Interviewer: The target is ribonuclease P protein component 1 from the TACK group: MITQNNIFYHELICLQTKVVDSRIKNLVGLSGKVVMETKNMLYIDDGTKVRAVPKKVSVFEFILPSGSSIKLSGVSIVGRPESRLSKMR

The starting minibinder is: SSPELREAERDMREAGISPEDVANLLRDDFGFSDRGIMRVLIHIGRAAASRSLRDPRALERAIREQRLSPGNLFDLLMFVETIAPPSEANLQ

Predicted starting complex, target first:
Amino acid sequence: MITQNNIFYHELICLQTKVVDSRIKNLVGLSGKVVMETKNMLYIDDGTKVRAVPKKVSVFEFILPSGSSIKLSGVSIVGRPESRLSKMR
Amino acid sequence: SSPELREAERDMREAGISPEDVANLLRDDFGFSDRGIMRVLIHIGRAAASRSLRDPRALERAIREQRLSPGNLFDLLMFVETIAPPSEANLQ
């Protein structure tokens, strides 16, 4: 169960998300369901296409199963979940 | 600096695409040289300006010379398509 306490080392697949800021401005406002991620990219299905959004230049809002949201800098989620866990103490 | 690159950078900015941040991603995450970065940015700028011709061979050449891993290649191609999708003219 994803919460704000474990989101950093949980798989993000199936979460609803929105790009709330990005240095690549034409990505701002893109929203949809996370369908995949790689070290550097978050893949979001917006209902028509799968979009590849670079994590390190973007800020994301994720909707948790509780219905609440959390805003995360994409820099903080660079890497895959297992890699992010090993970087934490 | 190349007039072609300067035009592409202008076209990218008008489309909301930071050439500097894309260049940094290409260098830092994909390992592109300055020449490879220039070729990719020119490709993106032309697509962003909705020019009638994308140059898929120039992008392919830049990718081939960089010898990207399969995962990095997938990331690059999907990223380029996300920020600068193919025009309908190229599809018809």

Designer: All structures and binding outcomes here are computed predictions, not measurements.

Interviewer: Does the binder's F32M/D75E variant lose affinity for the target?

Designer: No, it gains predicted affinity and becomes the current lead. Loop position 32 makes no lasting contact either way. In helix 5, E75 keeps D75's hydrogen bond to target T38 but trades the one to Y43, and contact with M41, for packing against Y43. Binder F74 leaves target M36. Neither mutation can be credited alone.

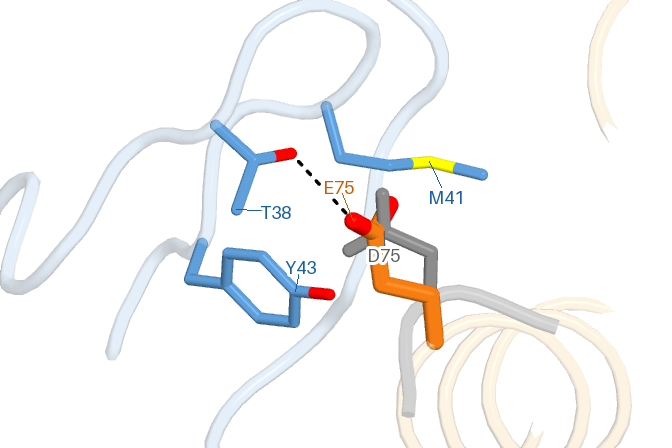
D75E beside target T38, M41 and Y43, with the old side chain gray, the new orange and target residues blue. Dashes in these pictures mark polar contacts in a single prediction; the text goes by what most predictions agree on, which may be fewer bonds.

Interviewer: Is N90E bad news for binding?

Designer: Neither good nor bad, by prediction. Neither side chain in this tail position settles against the target, so the current lead stays.

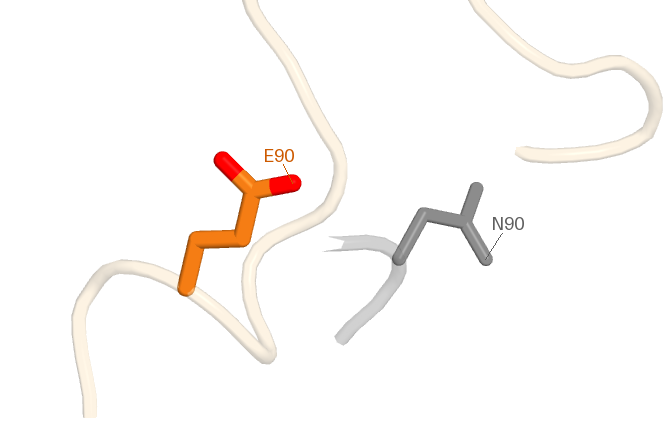
N90E, old binder overlaid on the new pose, with no target residue nearby.

Interviewer: Could M78N/T82S cost the binder some grip?

Designer: Yes, the predicted grip loosens sharply, and the placement becomes uncertain. In helix 5, M78 lay against target Y43 and V50, and T82 against R51 and A52. Smaller, more polar replacements probably cover those strands poorly.

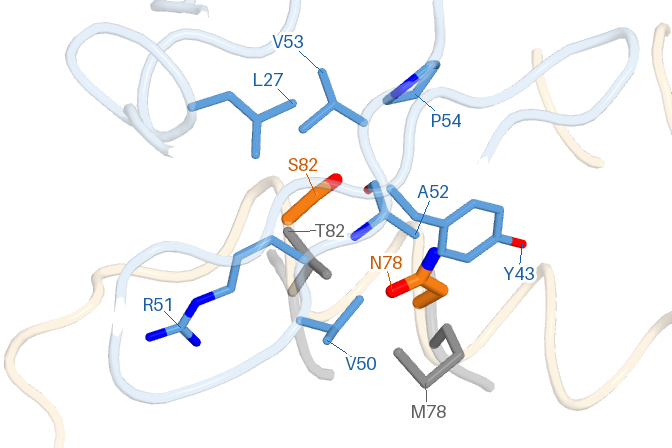
M78N/T82S overlaid on the earlier pose, near target Y43, V50, R51 and A52.

Interviewer: Suppose the next step swaps in L25I. Is that an upgrade?

Designer: No, a large predicted downgrade. From helix 2, leucine rests on target P54 and K56, while isoleucine meets M41 instead. Branching nearer the backbone may spoil the fit despite equal size.

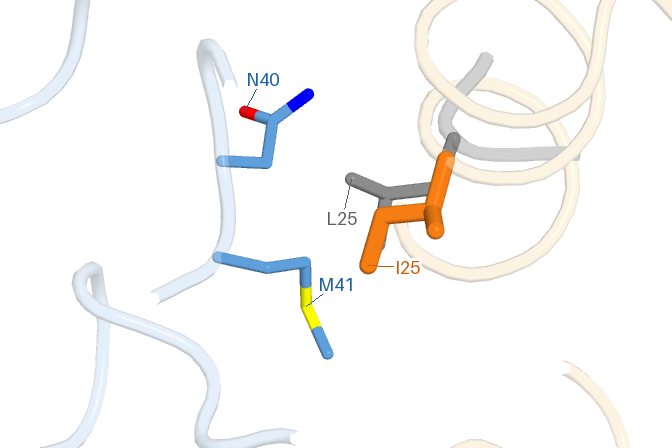
L25I, old binder overlaid on the new pose, near target N40 and M41.

Interviewer: Does D21E/T82F improve binding?

Designer: No, it is a major predicted regression, without a reliable pose. D21 formed a salt bridge with target R23, and T82 hydrogen-bonded to the backbone of A52. Glutamate keeps the charge, whereas phenylalanine swaps a hydroxyl for bulk, but this step cannot separate their effects.

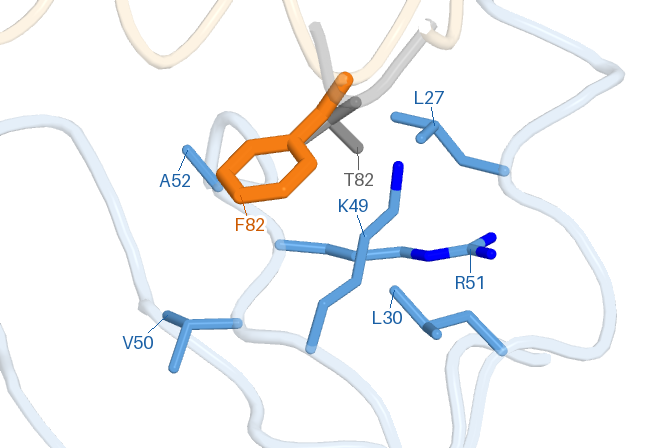
T82F near target V50, R51 and A52.

Interviewer: Does D21Y/E81A lose affinity?

Designer: Yes, predicted affinity falls steeply, and the docking is unresolved. Binder D21 paired with target R23, and E81 with K49. Neither replacement is charged, so neither can sustain a salt bridge.

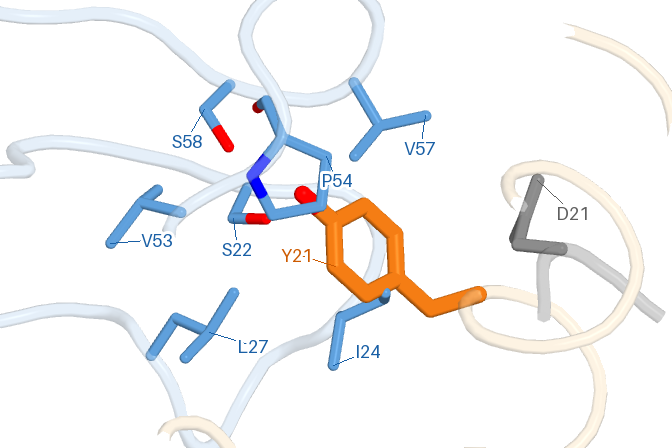
D21Y overlaid on the earlier pose, near target S22, I24 and V57.

Interviewer: Is D28T/F79W bad news?

Designer: Yes, very bad in the prediction, with no trustworthy arrangement. D28 only grazed target K56, but F79 in helix 5 nestled among I24, M41 and P54. Tryptophan may overfill that hydrophobic patch, though either mutation could contribute.

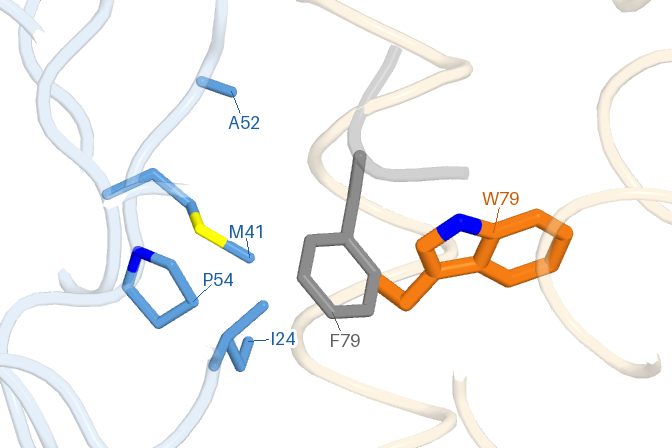
F79W near target I24, M41 and P54.

Interviewer: Could E75S/F79W weaken the grip?

Designer: Yes, the modelled grip is far weaker and the pose doubtful. Serine is probably too short to replace E75 against target T38 and Y43. F79W recurs, which adds suspicion without isolating it.

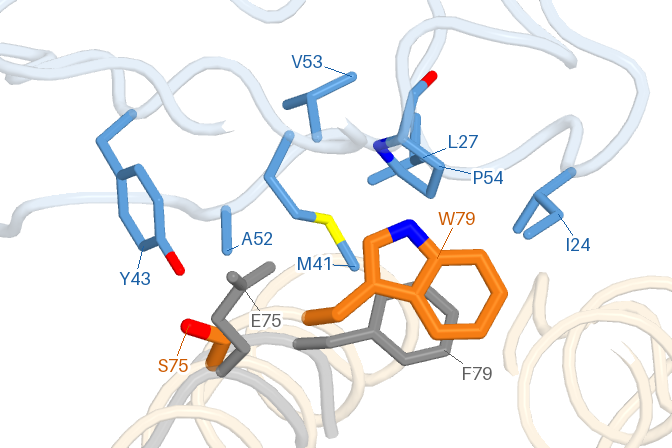
E75S/F79W overlaid on the earlier pose, near target I24, M41, Y43 and P54.

Interviewer: Would G16M be an upgrade?

Designer: No, a steep predicted downgrade, with no clear docking. The backbone of loop residue G16 hydrogen-bonded to the backbones of target K25 and N26. That close approach may depend on glycine's flexibility and lack of a side chain.

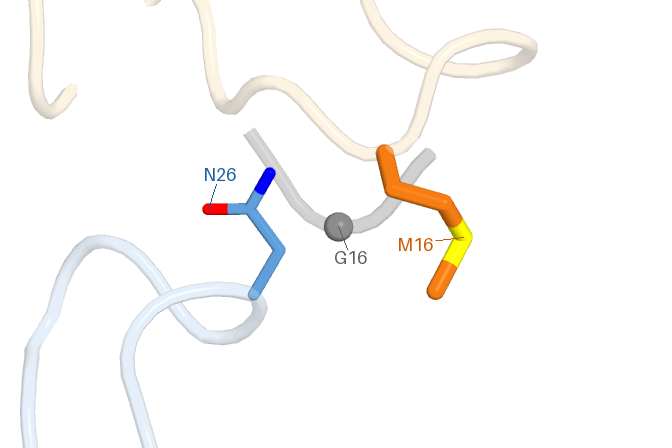
G16M overlaid on the earlier pose, beside target N26.

Interviewer: Does F79Y represent an improvement?

Designer: No, predicted binding is far worse, and the complex is poorly defined. Tyrosine adds just a hydroxyl to the ring that sat among target I24, M41 and P54. That patch seems to tolerate little extra size or polarity.

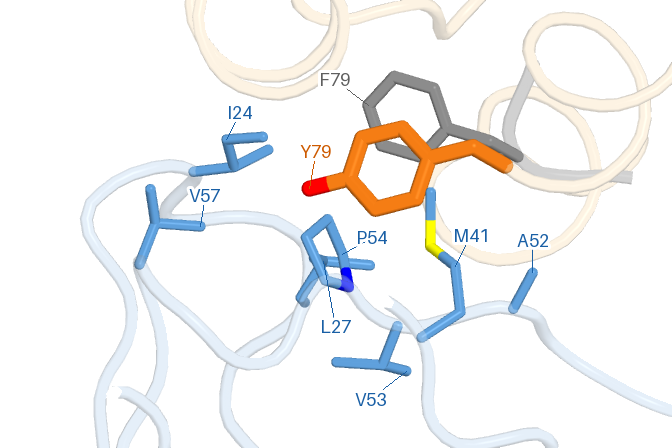
F79Y overlaid on the earlier pose, near target I24, M41 and P54.

Interviewer: Does D21E alone lose affinity?

Designer: No, predicted affinity rises, and it joins F32M/D75E in the current lead. From helix 2, E21 packs against target R23 and forms a salt bridge, just as D21 did. Extra reach may ease the pairing, though the contacts don't show why. This also points to T82F as the trouble in their earlier combination.

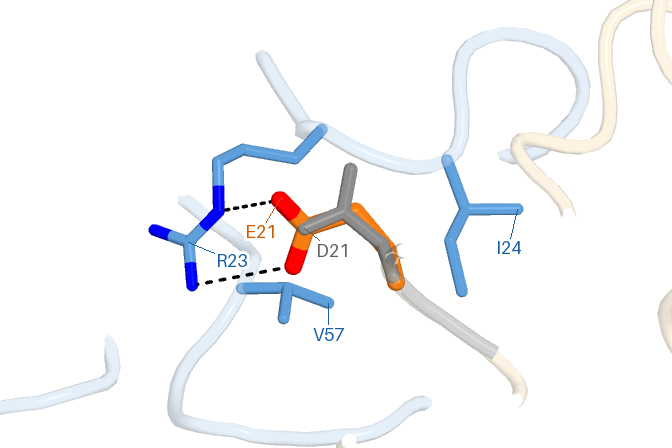
D21E near target R23, I24 and V57.

Interviewer: Is A15D/D29W bad news for binding?

Designer: Yes, predicted binding is much poorer, and no dependable pose emerges. A15, in helix 1, only brushed target N26. D29, in helix 2, touched N40 and formed a salt bridge with K56, which tryptophan cannot do. That loss is a plausible cause, but the new charge at 15 could matter too.

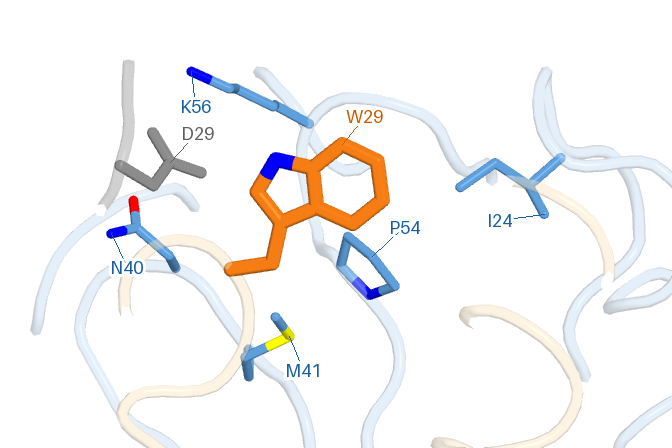
D29W overlaid on the earlier pose, near target N40 and K56.

Interviewer: Could T82S alone cost some grip?

Designer: Yes, the predicted grip loosens. Serine keeps the packing on target R51 and A52 and the hydrogen bond to A52's backbone, and even adds a backbone hydrogen bond with R51. The contacts don't explain the decline; perhaps threonine's methyl fills useful space. The earlier M78N/T82S fell further, suggesting M78N also hurt.

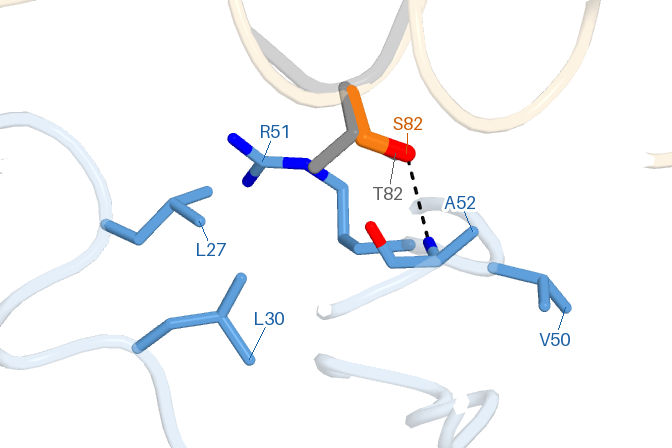
T82S near target V50, R51 and A52.

Interviewer: Suppose we swap in I17L/E75I. An upgrade?

Designer: No, a large computed downgrade, with the placement in doubt. Loop residue I17 only skimmed target I24 and N26. In the current lead, E75 hydrogen-bonds to both T38 and Y43 and also touches M41. Isoleucine's side chain cannot make those bonds, though I17L may share responsibility.

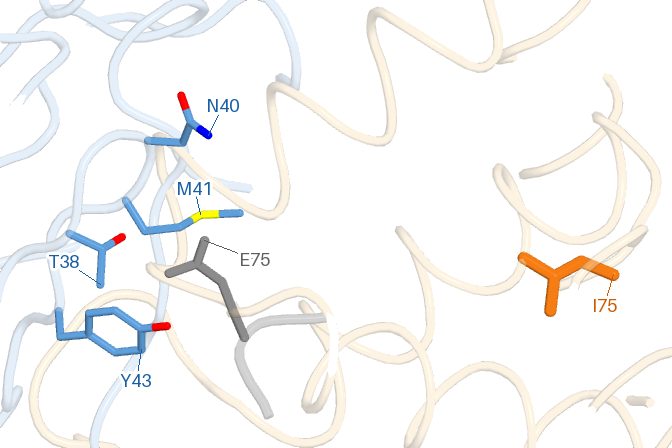
E75I overlaid on the earlier pose, near target T38, M41 and Y43.

Interviewer: Does M78P improve binding?

Designer: No, it is a severe predicted regression, lacking a credible pose. Proline probably both distorts helix 5 and gives up methionine's reach across target Y43 and V50.

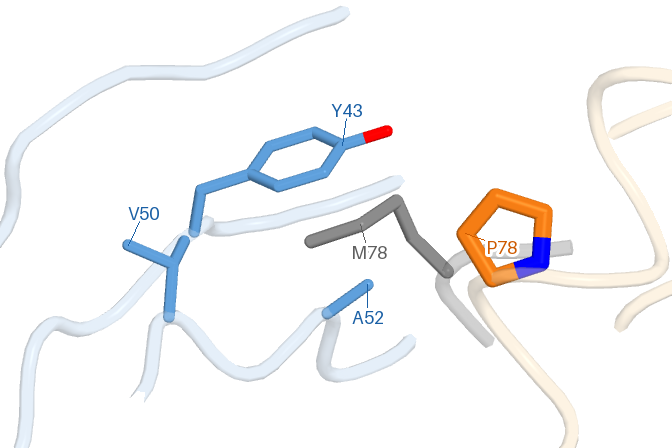
M78P overlaid on the earlier pose, near target Y43, V50 and A52.

Interviewer: Does I17L/L25F lose affinity?

Designer: Yes, much of the predicted affinity goes, and the docking is uncertain. In the current lead, L25 fits against target P54, K56 and V57. A rigid ring may suit that spot poorly, consistent with the sensitivity to shape seen with L25I. The effect of I17L remains unseparated.

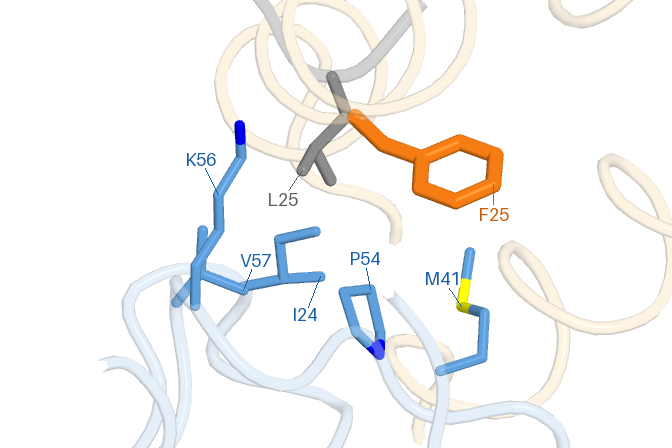
L25F overlaid on the earlier pose, near target P54, K56 and V57.

Interviewer: Is E21Y bad news?

Designer: Yes, very bad for predicted binding. Tyrosine still leans on target R23, but the salt bridge disappears. Binder D29 also loses target N40, and E75 its hydrogen bond to Y43, while F74 regains M36. Packing apparently cannot replace charge at 21.

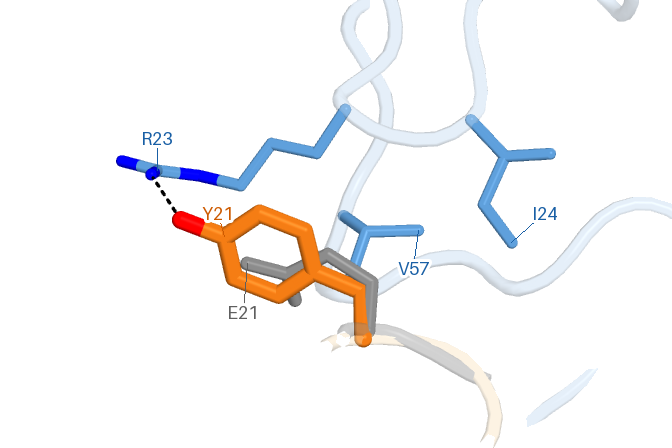
E21Y near target R23, I24 and V57.

Interviewer: Could E21Q/I83Y loosen the grip?

Designer: Yes, the expected grip weakens greatly, with no convincing pose. Glutamine removes the charge facing target R23. I83, in helix 5, touched L27 and made a backbone hydrogen bond with N26, which a larger ring might disturb. Either change could be responsible.

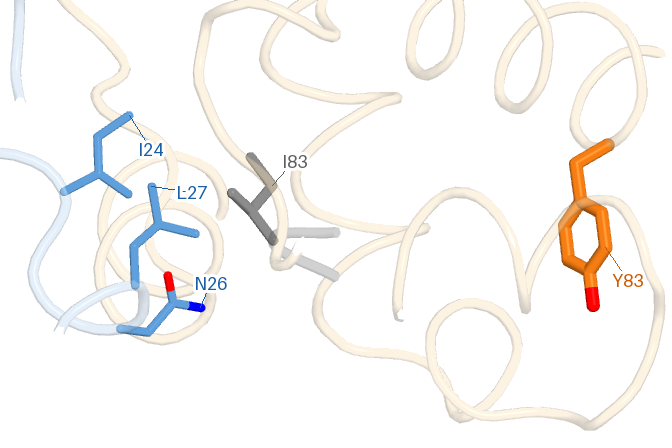
I83Y overlaid on the earlier pose, near target I24, N26 and L27.

Interviewer: Which design comes out best?

Designer: D21E/F32M/D75E, predicted to bind far better than the start, with a confidently modelled interface: SSPELREAERDMREAGISPEEVANLLRDDFGMSDRGIMRVLIHIGRAAASRSLRDPRALERAIREQRLSPGNLFELLMFVETIAPPSEANLQ

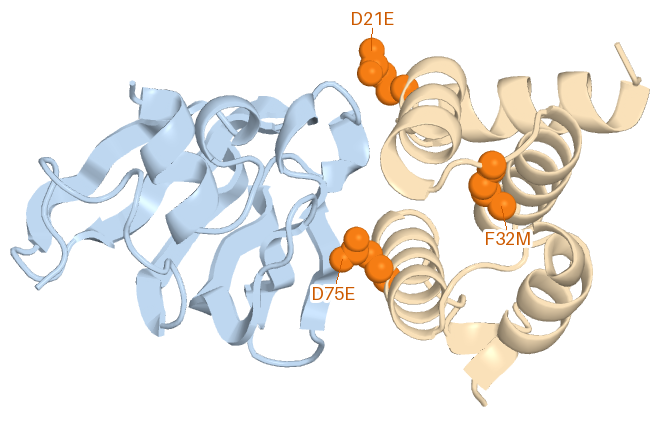
The final complex, with the target pale blue, the binder pale orange and side chains changed from the start as orange spheres.

Interviewer: What does this target want from a binder?

Designer: The predictions favor closely fitted hydrophobic side chains, mainly on helices 2 and 5. Binder F79 covers target I24, M41 and P54; L25 meets P54, K56 and V57; and M78 spans Y43 and V50. F30, F74 and I83 add packing against M41, Y43 and L27, respectively.

Around these, they favor acids facing the target's basic residues: glutamate at 21 for R23 has the clearest support, while D29 for K56 and E81 for K49 are changed only in paired mutations. The best design also uses glutamate at 75 to hydrogen-bond with T38 and Y43, threonine at 82 against A52, and glycine at 16 for backbone pairing with K25 and N26.

The predictions argue against removing those charges, enlarging G16 or F79, reshaping L25, shrinking or enlarging T82, and putting proline at 78. Even mutations that look conservative can be costly here.